# A minibinder at the surface of a MerR family regulator

The target was a MerR family DNA-binding transcriptional regulator from Streptomycetaceae: MMTIGELAEKTGVTPRMLRYYEQQGLLTPWRGSNGYRLYGNAAVALVLQMRELIESGLPTRLLRTVLPWLEHQKCNSQDACGALDQEEVAALREHIQNIGRRIEVLSRNRTAISEYLRLMSANTHGAGHHSSRVLDLDTSVNL

The starting minibinder had 65 residues: SSEEEEDDEMADDARMAAMLMEGSEEMARDLFEGMKNPEVRKELIRKYGEEAAAFFAAVEEEEQQ

Modelled complex:
Amino acid sequence: MMTIGELAEKTGVTPRMLRYYEQQGLLTPWRGSNGYRLYGNAAVALVLQMRELIESGLPTRLLRTVLPWLEHQKCNSQDACGALDQEEVAALREHIQNIGRRIEVLSRNRTAISEYLRLMSANTHGAGHHSSRVLDLDTSVNL
Amino acid sequence: SSEEEEDDEMADDARMAAMLMEGSEEMARDLFEGMKNPEVRKELIRKYGEEAAAFFAAVEEEEQQ
Repeated sequence: MMTIGELAEKTGVTPRMLRYYEQQGLLTPWRGSNGYRLYGNAAVALVLQMRELIESGLPTRLLRTVLPWLEHQKCNSQDACGALDQEEVAALREHIQNIGRRIEVLSRNRTAISEYLRLMSANTHGAGHHSSRVLDLDTSVNL
Repeated sequence: SSEEEEDDEMADDARMAAMLMEGSEEMARDLFEGMKNPEVRKELIRKYGEEAAAFFAAVEEEEQQ
């Protein structure tokens, strides 16, 4: 069993964030006889995994739903293979759709910037390779 | 300086918490302050509404244990 300070040292996550995870229901410490927070060794891996998922943009609601599956990564445990209820499935599907829409916007932006850079580069490499692809830049101003 | 390091840690924490709640870094910083200082919780509940109320209700339940 380790203290919140020891867990913070091992994970590189501040005690403030560890307490925030607790308040979000994502981390459940033991309470010692003196009321201090105590953590098992499994908490180290759990905290590191949560940090990565949060950085990937997974909301708390969905993180709480999928975390048991991610801890096992295999459906070898009967507890880890439990079914999601209809509300949880609907929430995950909505999140996937929202991610999909954001990916579409970002992909269009990436493509537009890449095409702009390609056109600028083609103008410096000479006309023979891509001269027929150069669009009339004057027409884009009047959108 | 240790003051600059603490500010960087707070900024990183606020960014992470904001990503987790899909909210602002300003709200995250205010929630962190309210975790430490009960006197500001009522003002923060007025400012942020039900999300802050639920958050501080959980904090207060834990403090009573």

Let's begin with the site. The target offered a polar edge at Thr14, Arg16 and Arg19, beside a more hydrophobic surface formed by Met17, Tyr20, Tyr21 and Ile54. The binder laid helix 1 across both, with support from helices 2 and 4.

Every structure and binding effect here is a computed guess, presumably reasonable, and none was measured. Each mutant was built from the best binder so far, which I'll call the parent sequence.

## Around the target's Tyr20

Taken alone, the Ala17Val mutant was predicted to bind far less tightly than the parent sequence. The binder's Ala17, in helix 1, had rested against the target's Tyr20, and with valine no reliable complex emerged. There was probably too little room for a branched side chain, so alanine stayed.

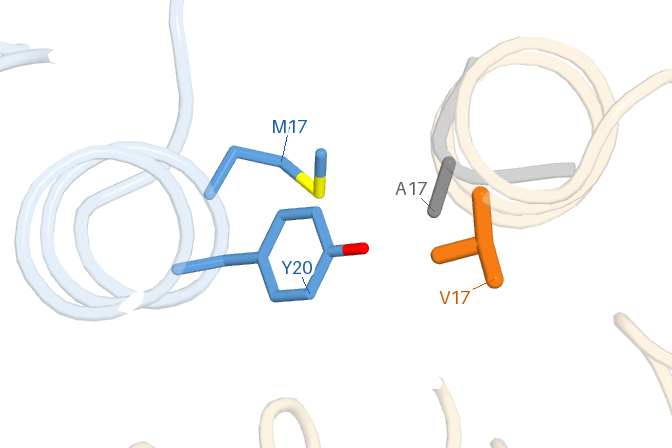
Ala17Val near the target's Met17 and Tyr20, with the old side chain gray, the new one orange and target residues blue. These views use one predicted model apiece and draw its polar contacts as dashes; a bond that most other predictions lack is treated as absent in the text.

Judged against the parent sequence, Phe32Glu with Met35Gln improved predicted binding. In helix 2, Phe32 had touched the target's Arg16, Met17 and Tyr20, whereas glutamate found no lasting partner. Position 35 traded packing against the target's Arg19 for a hydrogen bond to its Arg16.

Helix 4 lost contacts with the target's Gln23, but its Ala54, Phe55 and Ala58 gained the target's Tyr20, Met17 and Arg19, respectively. Perhaps removing the bulky ring let the binder resettle, though neither mutation was tested separately. Both were carried forward.

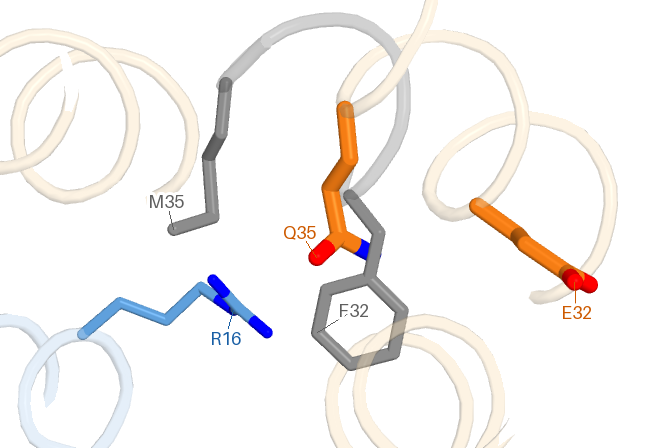
Phe32Glu and Met35Gln with the target's Arg16, the old binder laid onto the new pose.

Next came Phe55Glu with Ala58Gln, which in the prediction fell far short of the parent sequence. Both helix 4 residues had touched the target's Tyr20, with Phe55 also reaching the target's Met17 and Ala58 its Arg19. The mutant could not be placed confidently and was dropped. Charge and added polar bulk plausibly spoiled this packing.

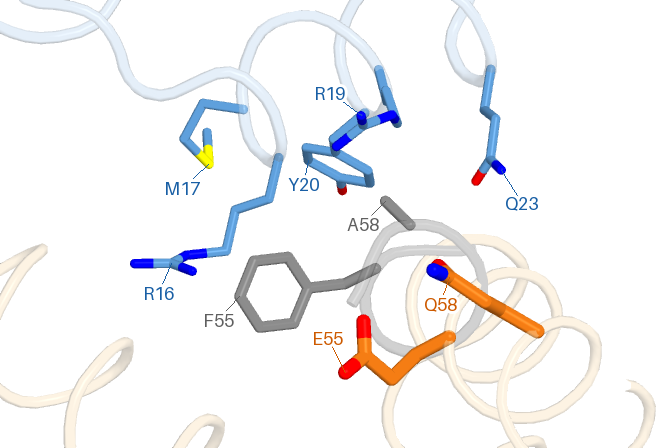
Phe55Glu and Ala58Gln laid onto the earlier pose, with the target's Arg16, Met17, Arg19, Tyr20 and Gln23.

## Along helix 1

For Met16Phe, computed binding was much weaker than for the parent sequence. The binder's methionine had lain against the target's Arg51, Ile54 and Glu55, while phenylalanine left the docking uncertain. A rigid ring may not fit where a flexible chain did, and methionine remained.

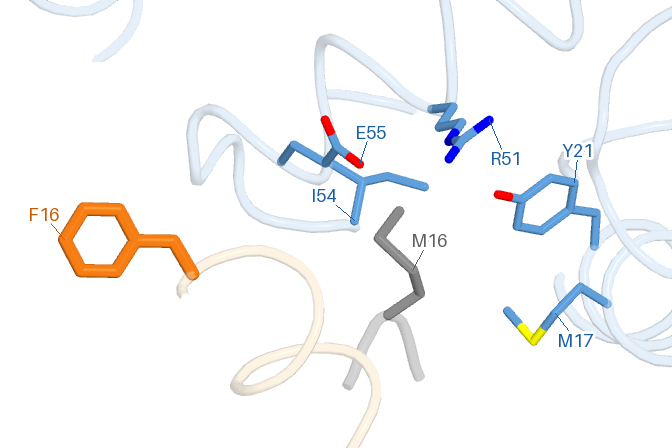
Met16Phe laid onto the earlier pose, with the target's Met17, Tyr21, Arg51, Ile54 and Glu55.

On its own, Glu9Leu was expected to bind far less tightly than the parent sequence. The binder's Glu9 had leaned on the target's Thr14, and leucine gave no convincing arrangement. That contact hardly explains so large a loss, although an acid may suit the target's nearby Arg16. Glutamate was kept.

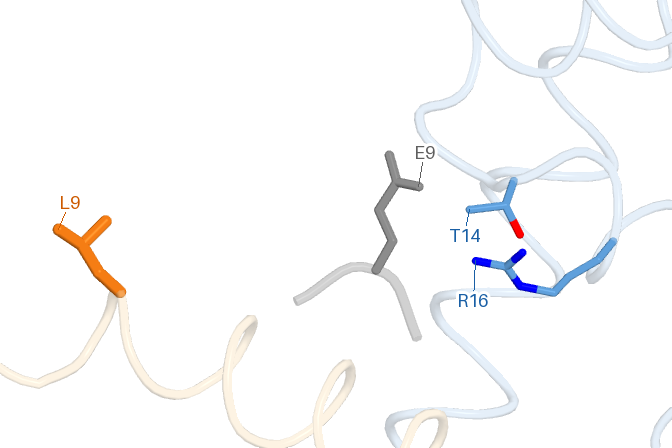
Glu9Leu laid onto the earlier pose, with the target's Thr14 and Arg16.

Compared with the parent sequence, Met10Arg with Leu20Ile greatly diminished predicted binding. The binder's Met10 had only grazed the target's Arg16, but Leu20 had nestled against the target's Tyr20, Ile54 and Thr60, with a backbone hydrogen bond to that threonine. The mutant had no dependable pose and was set aside. Repulsion between arginines or isoleucine's branching near the backbone could have been responsible.

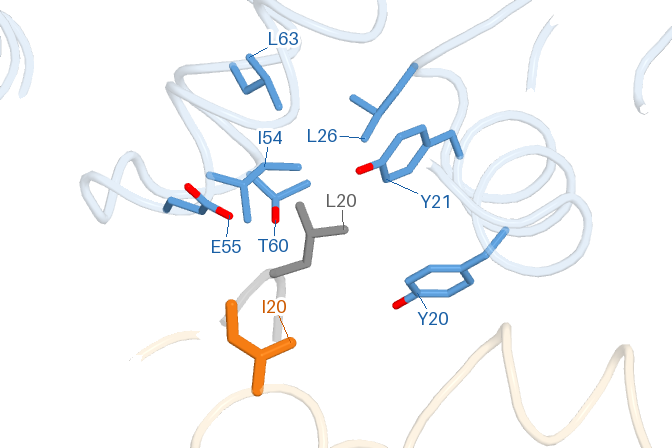
Leu20Ile laid onto the earlier pose, with the target's Tyr20, Tyr21, Leu26, Ile54, Glu55, Thr60 and Leu63.

## Facing the target's Arg16 and Arg19

With Gln35Met and Glu62Asp, the binder was predicted to outperform the parent sequence. Restoring methionine at position 35 replaced the hydrogen bond to the target's Arg16 with packing. In helix 4, Glu62 had formed a salt bridge with that same arginine; aspartate kept it, packed there too, and also paired with the target's Arg19. The shorter acid may have positioned its charge better, but the gain belonged to the pair, and both entered the parent sequence.

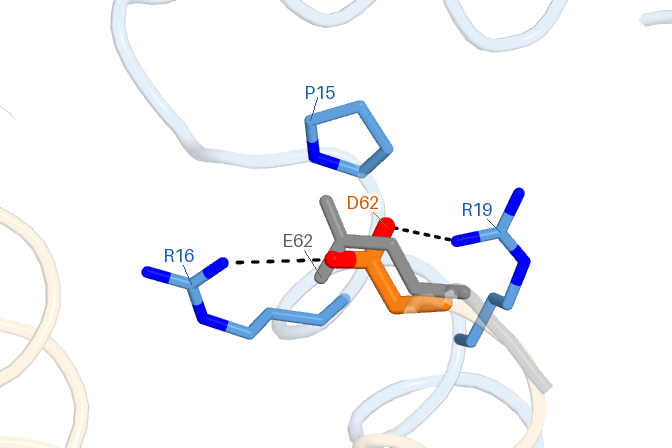
Glu62Asp with the target's Pro15, Arg16 and Arg19.

For Asp13Val with Asp62Trp, modelled binding was far weaker than the parent's. In helix 1, Asp13 had hydrogen-bonded to the target's Thr14, formed a salt bridge with its Arg16 and touched its Met17. With that acid and Asp62 both gone, no credible complex remained, presumably because the target's arginines had lost partners. Neither mutation was kept.

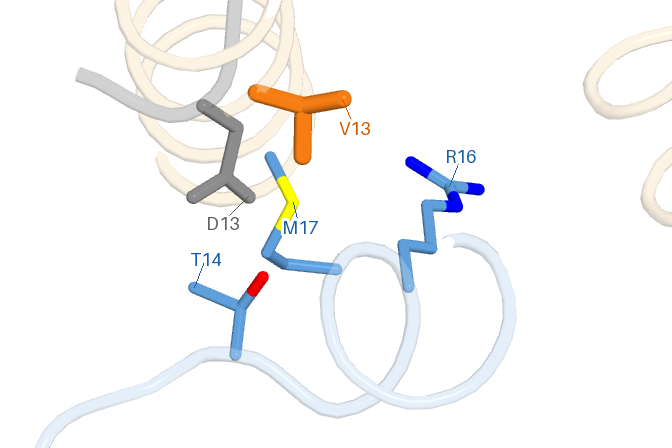
Asp13Val with the target's Thr14, Arg16 and Met17.

## The loop and the faces of helices 1 and 4

By itself, Glu22Gly was expected to bind about as tightly as the parent sequence. The binder's Glu22, in the loop after helix 1, had rested on the target's Pro59, while glycine made no consistent contact. That packing apparently contributed little, and the parent sequence stood.

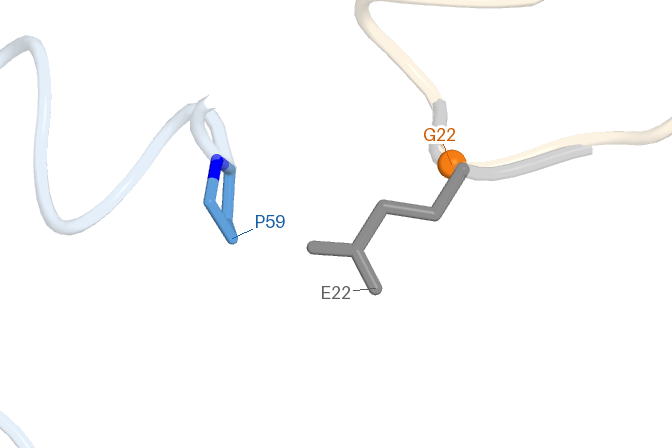
Glu22Gly with the target's Pro59.

Set against the parent sequence, Glu22Gly with Ala54Lys left predicted binding essentially unchanged. The loop again let go of the target's Pro59, and lysine lay against the target's Tyr20 as alanine had. The binder's Glu51 gained a hydrogen bond to the target's Gln24, while its Phe55 lost the target's Met17. These changes may have balanced out, and the pair was not retained.

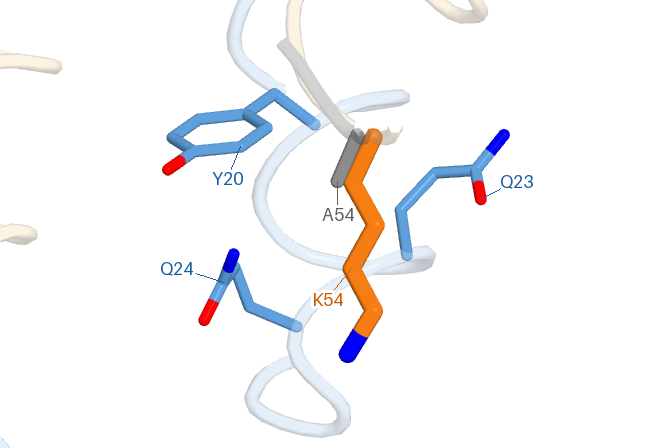
Ala54Lys with the target's Tyr20, Gln23 and Gln24.

Then came Asp13Phe with Phe55Lys, predicted to underperform the parent sequence by a wide margin. The binder gave up both an acid facing the target's Arg16 and a ring against its Met17 and Tyr20, and its placement became unreliable. Either mismatch might have sufficed; both mutations were discarded.

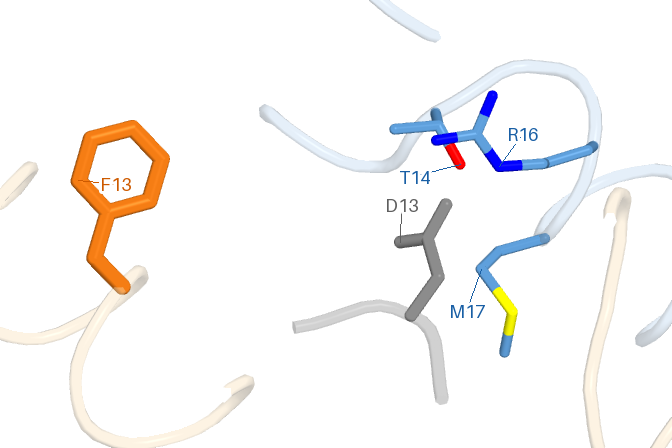
Asp13Phe laid onto the earlier pose, with the target's Thr14, Arg16 and Met17.

For Met16Gln with Ala57Ile, computed binding was about as strong as the parent's. Glutamine exchanged methionine's contacts with the target's Arg51, Ile54 and Glu55 for packing on its Met17 and a hydrogen bond to its Tyr21. In helix 4, position 57 merely brushed the target's Gln23 either way, and Phe55 lost the target's Met17. Considering the earlier phenylalanine, position 16 seemed to prefer a flexible chain, even a polar one. The parent sequence stayed.

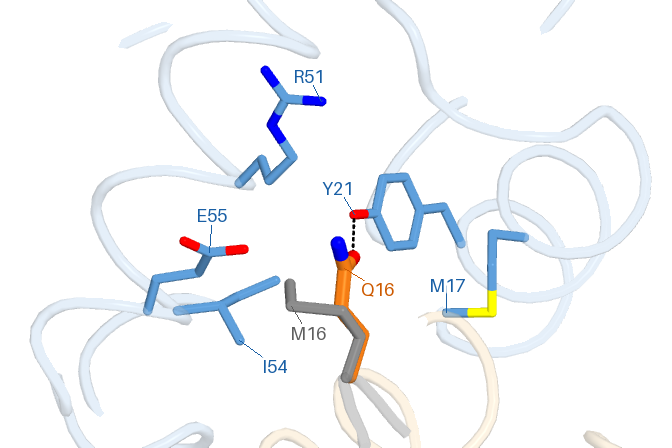
Met16Gln with the target's Met17, Tyr21, Arg51, Ile54 and Glu55.

## Beside the target's Thr14

Taken together, Met10Asp and Asp13Ile gave a mutant predicted to bind far less tightly than the parent sequence. No trustworthy pose appeared, and the pair was dropped. An acid at position 10, which had only skimmed the target's Arg16, apparently could not stand in for the binder's Asp13.

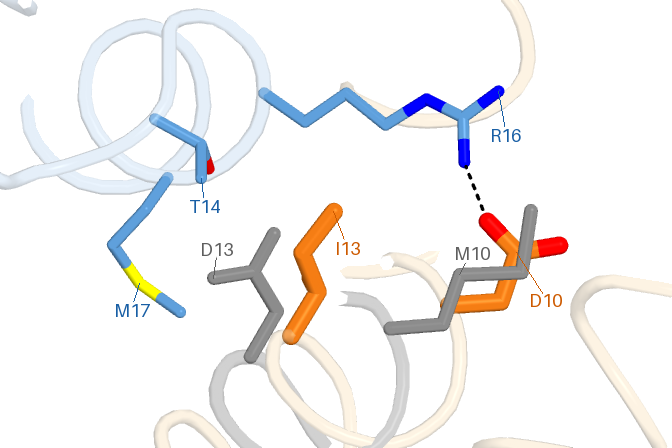
Met10Asp and Asp13Ile with the target's Thr14, Arg16 and Met17.

Relative to the parent sequence, Asp13Pro sharply reduced modelled binding. Proline could supply neither the hydrogen bond to the target's Thr14 nor the salt bridge to its Arg16, and may also have distorted helix 1. The complex was uncertain, and aspartate stayed.

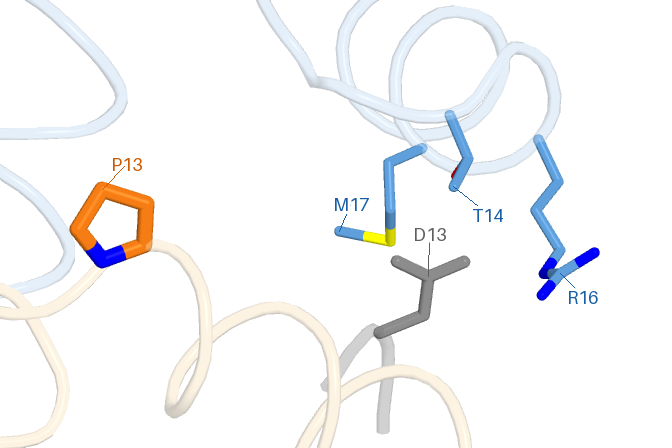
Asp13Pro laid onto the earlier pose, with the target's Thr14, Arg16 and Met17.

Assessed singly, Asp13Ile was predicted to perform far worse than the parent sequence. Aspartate's polar contacts gave way to no well-defined interface, so this mutation could do the damage without Met10Asp. It too was left behind.

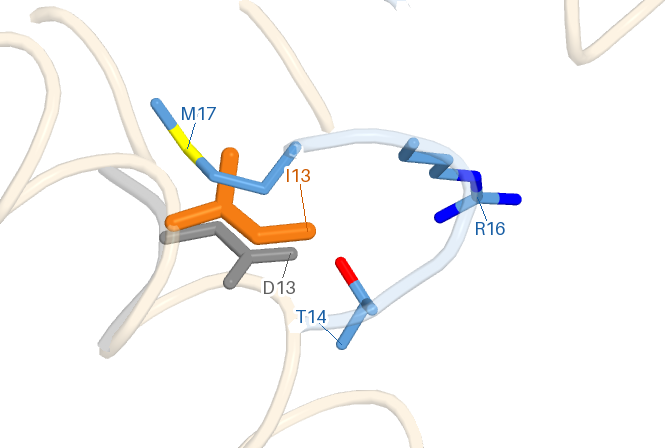
Asp13Ile with the target's Thr14, Arg16 and Met17.

For Asp13Ile with Glu61Leu, expected binding was again far weaker than the parent's. In helix 4, Glu61 had formed salt bridges with the target's Arg19 and Arg37. The mutant lacked a reliable pose and was dropped, but since Asp13Ile alone did likewise, it told us little about position 61.

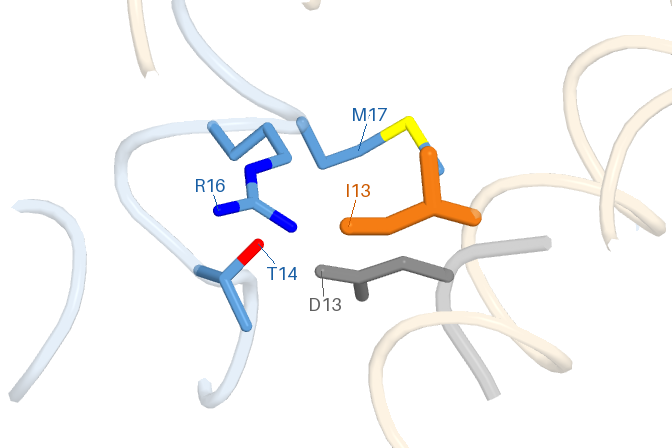
Asp13Ile in the double mutant, with the target's Thr14, Arg16 and Met17.

## Between the target's tyrosines and Thr60

Taken alone, Leu20Met was predicted to bind more tightly than the parent sequence. Like leucine, methionine packed against the target's Tyr20, Tyr21 and Ile54. It no longer packed against the target's Thr60, but kept the backbone hydrogen bond there and added one between the two main chains. The binder's Glu22 also gained a salt bridge with the target's Arg61. An unbranched side chain may have let this end of helix 1 settle more favorably, and the mutation was kept.

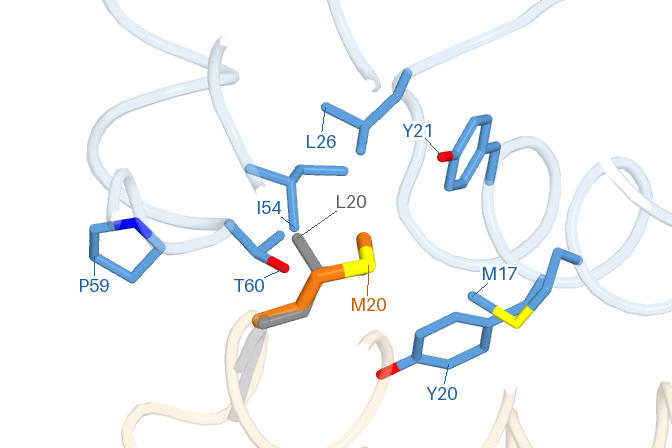
Leu20Met with the target's Met17, Tyr20, Tyr21, Leu26, Ile54, Pro59 and Thr60.

## The whole interface

The best design carried Leu20Met, Phe32Glu and Glu62Asp, with position 35 back at methionine: SSEEEEDDEMADDARMAAMMMEGSEEMARDLEEGMKNPEVRKELIRKYGEEAAAFFAAVEEDEQQ

Its interface was modelled confidently, and its predicted binding was far better than the starting binder's.

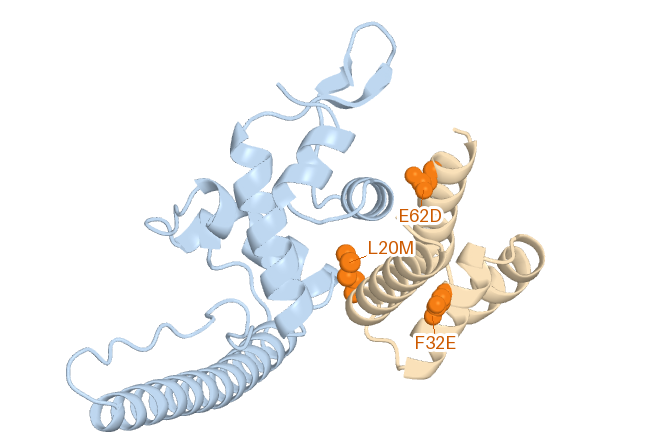
The final complex, with the target pale blue, the binder pale orange and side chains that differ from the start as orange spheres.

So what did this target want? At its polar edge, the predictions favored acids on the binder. The clearest case was Asp13, facing the target's Thr14 and Arg16, with Glu9 alongside. The binder's Glu61 and Asp62 also paired with arginines, although neither was tested alone.

On the hydrophobic surface, the predictions favored a small Ala17, a flexible chain at position 16 and methionine at position 20. Paired mutations also suggested keeping the binder's Phe55 and Ala58 against the target's Tyr20, and glutamate in place of phenylalanine at position 32. Binder positions 22, 54 and 57 looked more forgiving when tested. The changes to avoid, by these predictions, were hydrophobic replacements for the acids at 9 and 13, a ring at 16, branching at 17 and probably charge at 55.